The target is a MafI family immunity protein from Cyanobacteriota.

Target sequence: MSGAKQMFDYKVIESKLHQVINIVKPQLSETQIEFIVSDIHAGEWNLALETLCDILIEEEISIDLKSYELLQEVGNILNMERQTWEMLKVQVTPLYR

Starting minibinder sequence: SELKRERRGRSDEILAIILNLRKGTRTAREGRAYLARARVRVAELLAMMTPEEQIRAGRLKRLLLRQLEEAIERARERERREGRA

Here is the predicted structure of the unmutated complex.
Amino acid sequence: MSGAKQMFDYKVIESKLHQVINIVKPQLSETQIEFIVSDIHAGEWNLALETLCDILIEEEISIDLKSYELLQEVGNILNMERQTWEMLKVQVTPLYR
Amino acid sequence: SELKRERRGRSDEILAIILNLRKGTRTAREGRAYLARARVRVAELLAMMTPEEQIRAGRLKRLLLRQLEEAIERARERERREGRA
């Protein structure tokens, strides 16, 4: 019985994805950005997360801890497999304060 | 590196093809022509993978193939809906 059905807040998901996109934007091509944003606008949040993570992995783009945490939060909200983002952990760099 | 730039260039071209399919075309004839060229061009780009790239087995490339098939199906649905197929 679905007593705990909770519609996830798509605005929260979109906000977190856009925050990461904005942080990594200087390292992405215009085409890559447009594609991820197209996924978000179509309501394809799983694909958007997978695509963003796979691009970061394939391009070997270092990310900050905040970006990694945002991706993890989106993945958890969407109930996606941890392996979607987990490989990026080795690409997290220390941050200055 | 030069290898990374070439890899990005190929994947960006595939992404652009998928984006174009998502946007659609103005006529069914133009759409069918583009679908035929898109399939061939993506196959060519994937066939350019070096043995090193093939061993590396890109998660992104598998995802893009899945997304390409979905975009093609959506384009075919638009053509059927418009009654010009």

Every structure and outcome here reflects a computed view of the interface, not a laboratory measurement.

The first step, L15M/Q67R, was predicted to bind far more tightly than the starting design. On binder helix 1, Met15 kept leucine's packing against the target's Gln32 and Phe35 but exchanged Thr31 for Ile55. On helix 3, Arg67 preserved glutamine's contacts with target Phe35, Leu47 and Thr51 and added a salt bridge to Asp39. Either mutation could have supplied the gain. The pair was kept in the template, the best design so far, on which each new step was built.

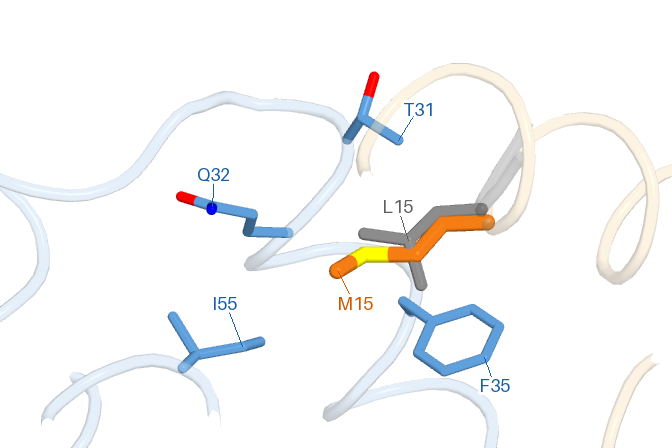
L15M is shown with the old side chain in gray, the new one in orange, and target Thr31, Gln32, Phe35 and Ile55 in blue. Here and below, any dashes link polar atoms that lie close in one sampled model; the discussion ignores those that don't recur across predictions.

With M15A, predicted binding came out weaker than for the template. Alanine still touched target Phe35 but lost methionine's contacts with Gln32 and Ile55. A lone methyl group was probably too short to cover this patch, and Met15 stayed.

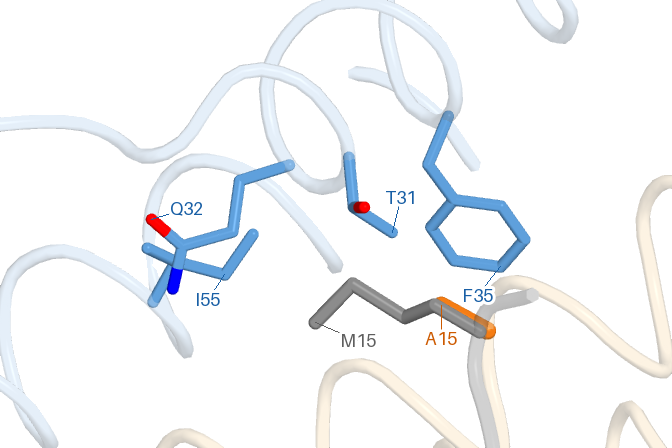
M15A is shown beside target Thr31, Gln32, Phe35 and Ile55.

For M15L, the computed verdict was a loss. Restoring leucine brought back the contact with target Thr31 at the expense of Ile55, and binder Leu64 came away from target Phe35. Because Arg67 remained, this reversal showed that methionine contributed in its own right, perhaps because its flexible, unbranched chain reached where neither leucine nor alanine did.

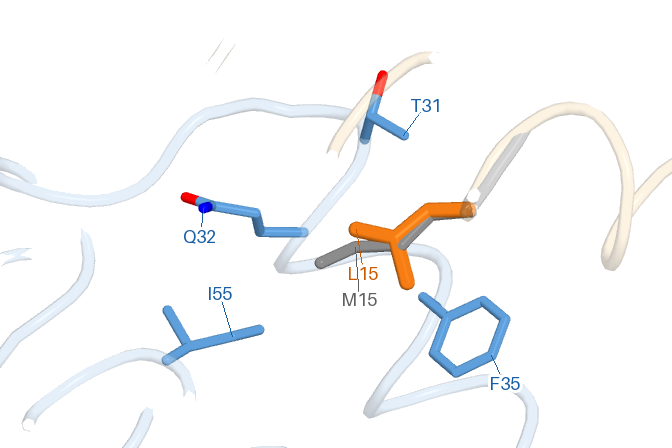
M15L appears among target Thr31, Gln32, Phe35 and Ile55.

K23R/R67E sent predicted binding sharply downward. Arg23 failed to keep lysine's salt bridge to target Glu34, Glu67 held none of arginine's contacts, and the binder shifted on the target. Placing a negative charge where arginine had paired with target Asp39 was a plausible cause, although the two mutations were not tested apart. Both were discarded.

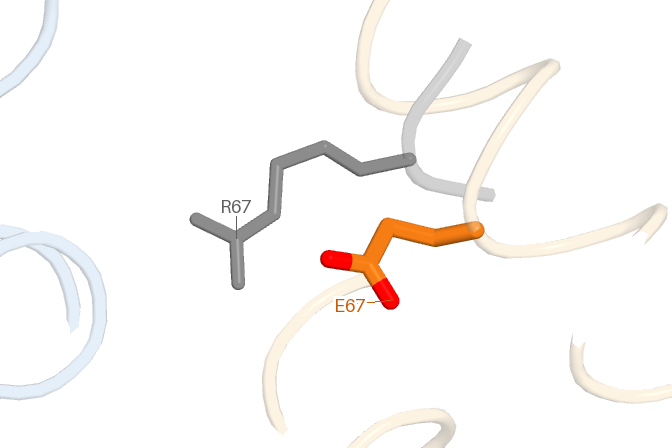
R67E is shown with the old binder laid onto the new pose and no target residue near enough to draw.

M15E/L19I seemed, in the prediction, to hurt binding badly. In the template, Met15 and Leu19 had both rested against target Phe35, with Leu19 also against Glu34. The variant could not be placed reliably, so there were no new contacts to interpret. Burying a charge at position 15 may have been costly, as may isoleucine's branching close to the helix backbone. The template stood.

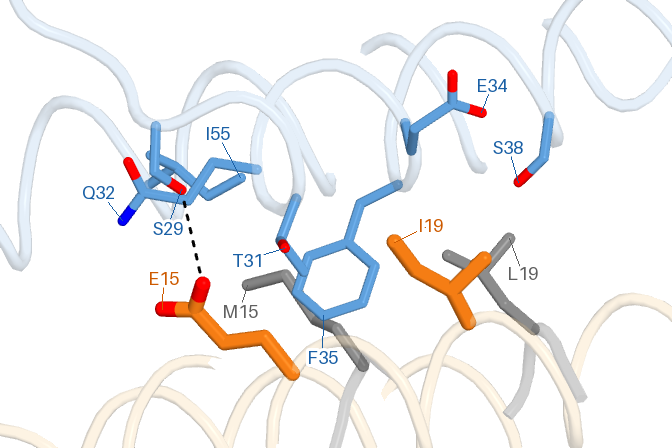
M15E/L19I is shown with nearby target residues, including Gln32, Glu34, Phe35 and Ile55.

The R22Y/L64M variant was expected to bind far less tightly than the template and was set aside. Arg22 had formed a hydrogen bond to target Ser38 and a salt bridge to Asp39, whereas the uncharged tyrosine only grazed Ser38. Met64 lay against target Phe35 as leucine had. The lost polar contacts offered the simpler explanation, without excluding a cost from methionine.

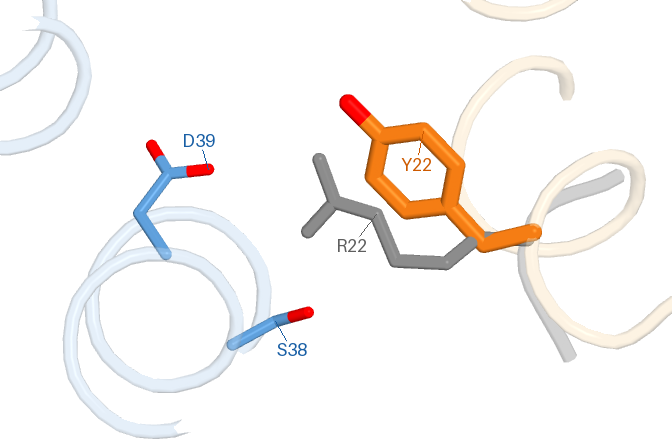
R22Y is shown next to target Ser38 and Asp39.

A57S was flagged by the prediction as probably tighter than the template. Ala57, on binder helix 3, had made no lasting contact, but serine lay against target Glu58 and hydrogen-bonded to it, as suits a hydroxyl beside a carboxylate. Hydrogen bonds also appeared from binder Ser11 to target Glu58 and from binder Arg56 to target Gln91, so part of the benefit may have been indirect. Ser57 joined the template.

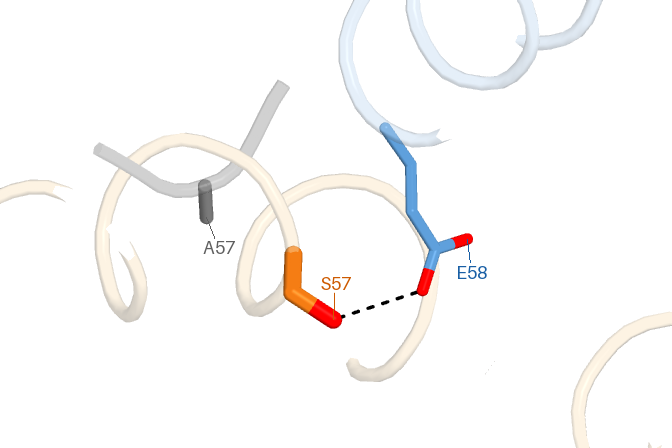
A57S is shown at target Glu58, with the old binder laid onto the new pose.

With S57N/L64F, modelled binding came out much weaker. Asn57 still touched target Glu58 but no longer hydrogen-bonded to it. Phe64 kept target Phe35 and also reached Thr51, while binder Met15 lost its contact with target Ile55. The missing bond, crowding by the larger ring, or both could have been responsible, and neither mutation was kept.

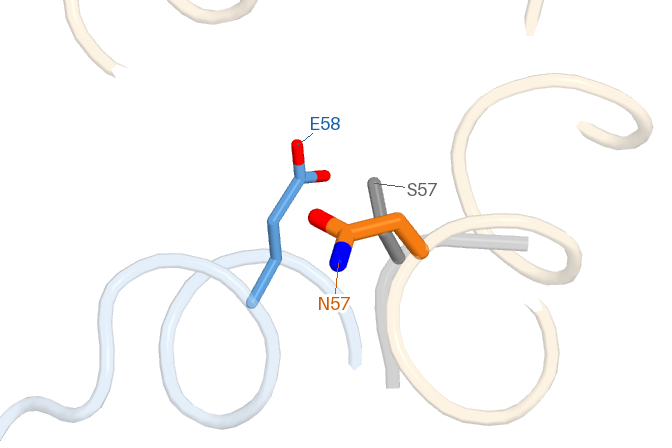
S57N is shown beside target Glu58.

The computed verdict on R22D/L64F was a large loss, leaving the template unchanged. Asp22 gave up arginine's bonds to target Ser38 and Asp39, as might be expected of a short acid facing another acid. Phe64 remained on target Phe35, but binder Ser11 lost its hydrogen bond to target Glu58. Since this pair shared L64F with the previous step, the charge reversal could not take all the blame.

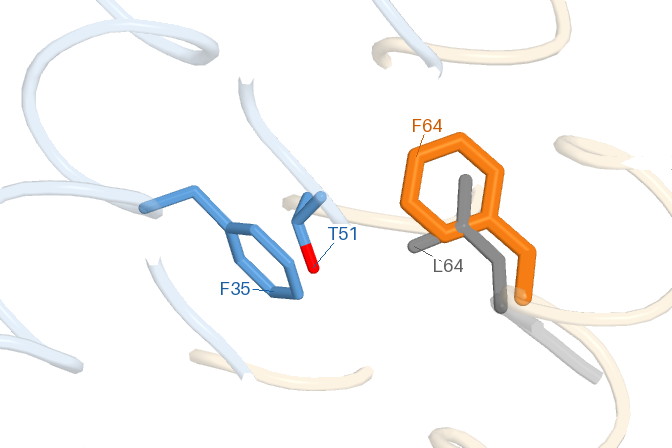
L64F appears with target Phe35 and Thr51.

For R56Y/R59L, the predicted direction was downward. Arg56 had touched target Ile57 and Met87 and hydrogen-bonded to Gln91, while tyrosine found no stable partner. Leu59 packed against target Asp54 and Glu58 but could not reproduce arginine's salt bridge to Asp54 or its hydrogen bonds to the backbone of Gln83 and Thr84. Packing apparently did not replace this polar network, and both arginines stayed.

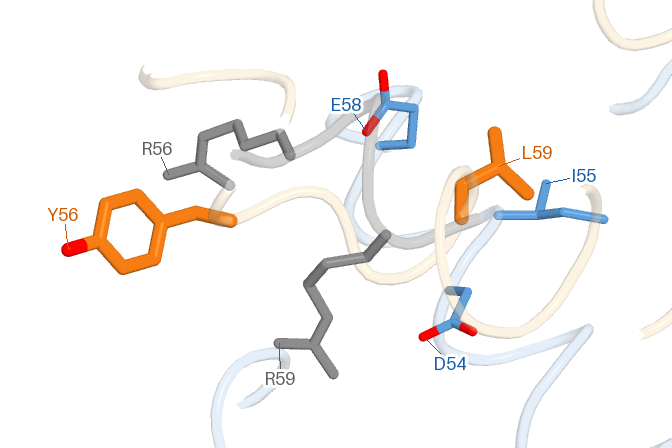
R56Y/R59L is shown near target Asp54, Ile55 and Glu58, with the old binder laid onto the new pose.

L19K/R59Y appeared to hurt modelled binding and was dropped. Lys19 traded leucine's packing on target Glu34 and Phe35 for a salt bridge to Glu34. Tyr59 lay against target Asp54, Ile57 and Met87 but, like leucine before it, lacked arginine's salt bridge and backbone hydrogen bonds. The new charge pair was presumably too little to offset these losses.

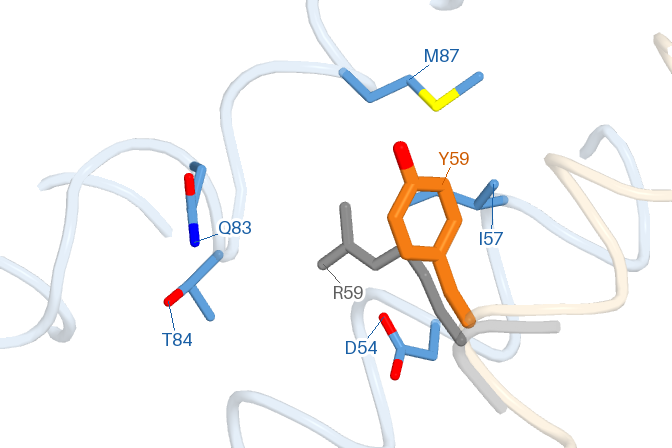
R59Y is shown among target Asp54, Ile57, Gln83, Thr84 and Met87.

The R8L variant was predicted to bind about as tightly as the template, which kept its arginine. Early in binder helix 1, Arg8 had hydrogen-bonded to target Gln32 and the backbone of Gln27 and formed a salt bridge with Glu59. Leucine simply packed against target Glu58 and Glu59. Those polar bonds may have been worth little, as often happens where water competes for them.

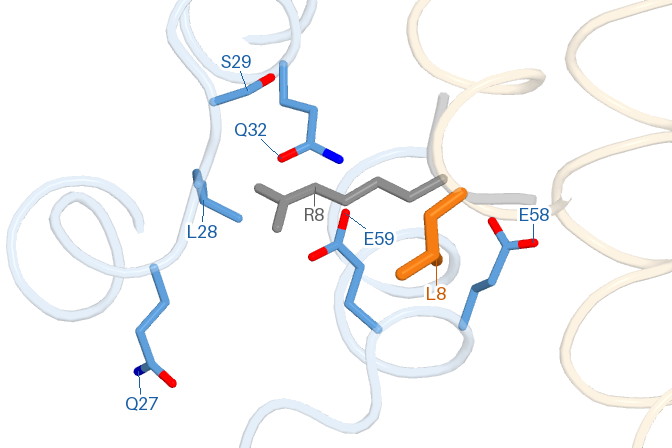
R8L is shown with nearby target residues, including Gln27, Gln32, Glu58 and Glu59.

L60R/R67K was flagged in the prediction as probably far looser than the template. Arg60 gained a salt bridge to target Glu58 but lost leucine's packing on target Ile55, which binder Met15 also left. Lys67 retained arginine's contacts except the hydrogen bond to target Thr51. Uncovering a hydrophobic residue and losing that bond were both plausible costs, and the pair was rejected.

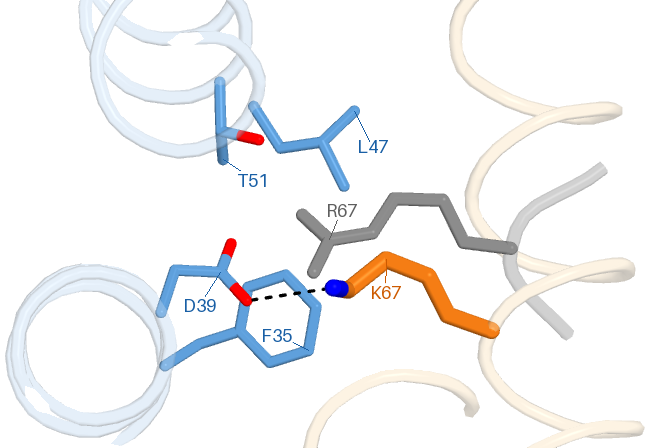
R67K appears beside target Phe35, Asp39, Leu47 and Thr51.

With R8T/S57R, computed binding came out about equal, so the template stood. Thr8 replaced arginine's wider network with packing and a hydrogen bond at target Glu59, which binder Lys4 also engaged. Arg57 exchanged serine's contacts with target Glu58 for a salt bridge to Glu60. Position 8 again looked tolerant, and the new contacts may have compensated for the serine.

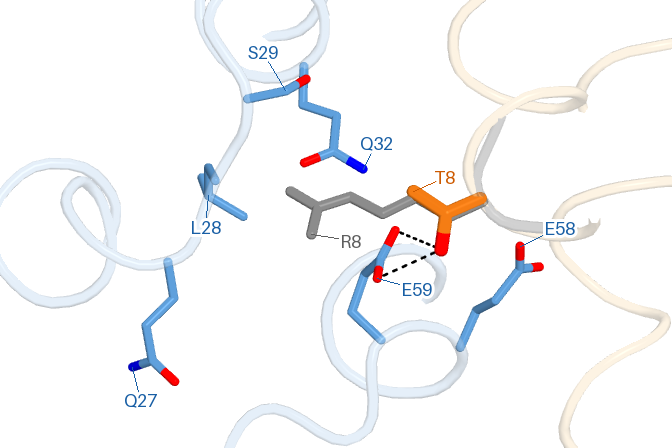
R8T is shown with surrounding target residues, including Gln27, Gln32, Glu58 and Glu59.

For D12I/L63R, the predicted verdict was a gain. Ile12 gave up aspartate's hydrogen bonds to target Ser29 and Gln32 and packed against Thr31 and Gln32. Arg63 lost leucine's contact with target Thr51 but stayed against Glu50 and formed salt bridges to both Glu50 and Asp54. Removing an acid and adding a base probably both suited this acidic surface, though their shares could not be separated. Both entered the template.

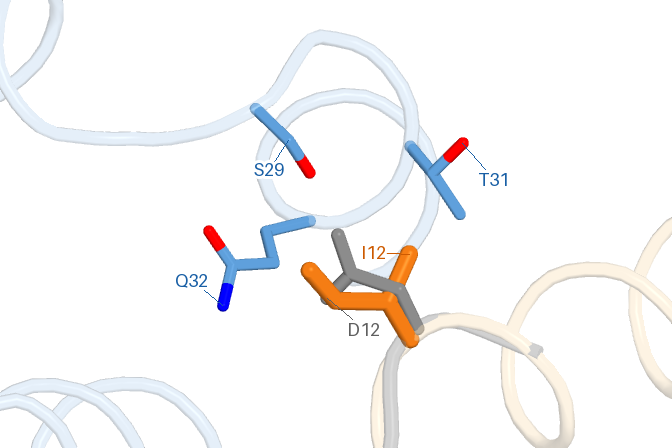
D12I is shown beside target Ser29, Thr31 and Gln32.

I55Y/S57F moved predicted binding steeply downward. The binder's Ile55 had rested on target Met87, and its Ser57 had bonded to target Glu58, but neither aromatic replacement held a contact. Nearby, binder Arg56 and Arg59 lost their packing on target Ile57 and Asp54, respectively. The bulky rings may have disturbed the seating of this part of helix 3, and they were not kept.

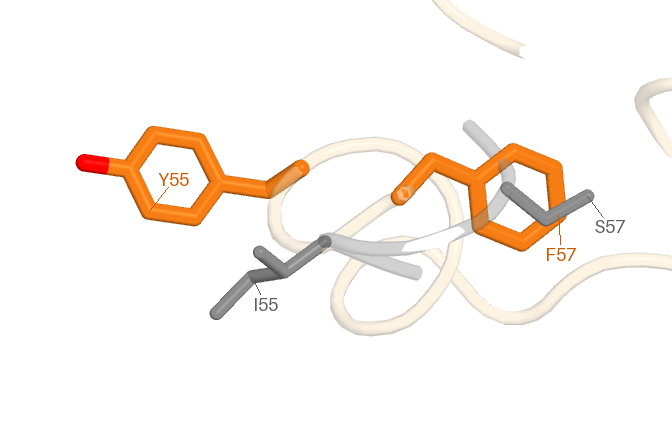
I55Y/S57F is shown with the old binder laid onto the new pose and no target residue close enough to draw.

The best design overall carried D12I/L15M/A57S/L63R/Q67R. It was predicted to bind far better than the starting design, with a confidently modelled interface.

Final sequence: SELKRERRGRSIEIMAIILNLRKGTRTAREGRAYLARARVRVAELLAMMTPEEQIRSGRLKRRLLRRLEEAIERARERERREGRA

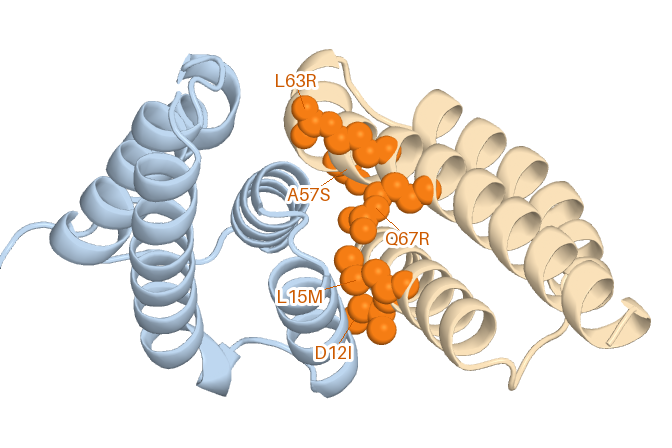
The whole final complex is shown with the target in pale blue, the binder in pale orange, and side chains that differ from the start as orange spheres.

The predictions favored a hydrophobic center over target Phe35 and Ile55, supplied by binder Met15, Ile18, Leu19, Leu60 and Leu64, with Ile12 alongside. The evidence was cleanest at position 15, where methionine outperformed both leucine and alanine.

Around that center, they favored long basic side chains facing the target's acids: binder Arg22 and Arg67 at target Asp39, Arg63 at target Glu50 and Asp54, and Arg59 at target Asp54 and the nearby backbone. Support for these came only from paired mutations. At binder position 57, a small hydrogen-bond donor facing target Glu58 helped on its own, while position 8 tolerated quite different side chains.

The designs predicted to fare worse put acids at binder positions 15, 22 or 67, charges in place of Leu19 or Leu60, larger or longer residues at 64, or aromatic rings at 22, 55, 56, 57 or 59. These warnings also rested on pairs, but they suggested that a new salt bridge was a poor trade when it uncovered target Phe35 or Ile55.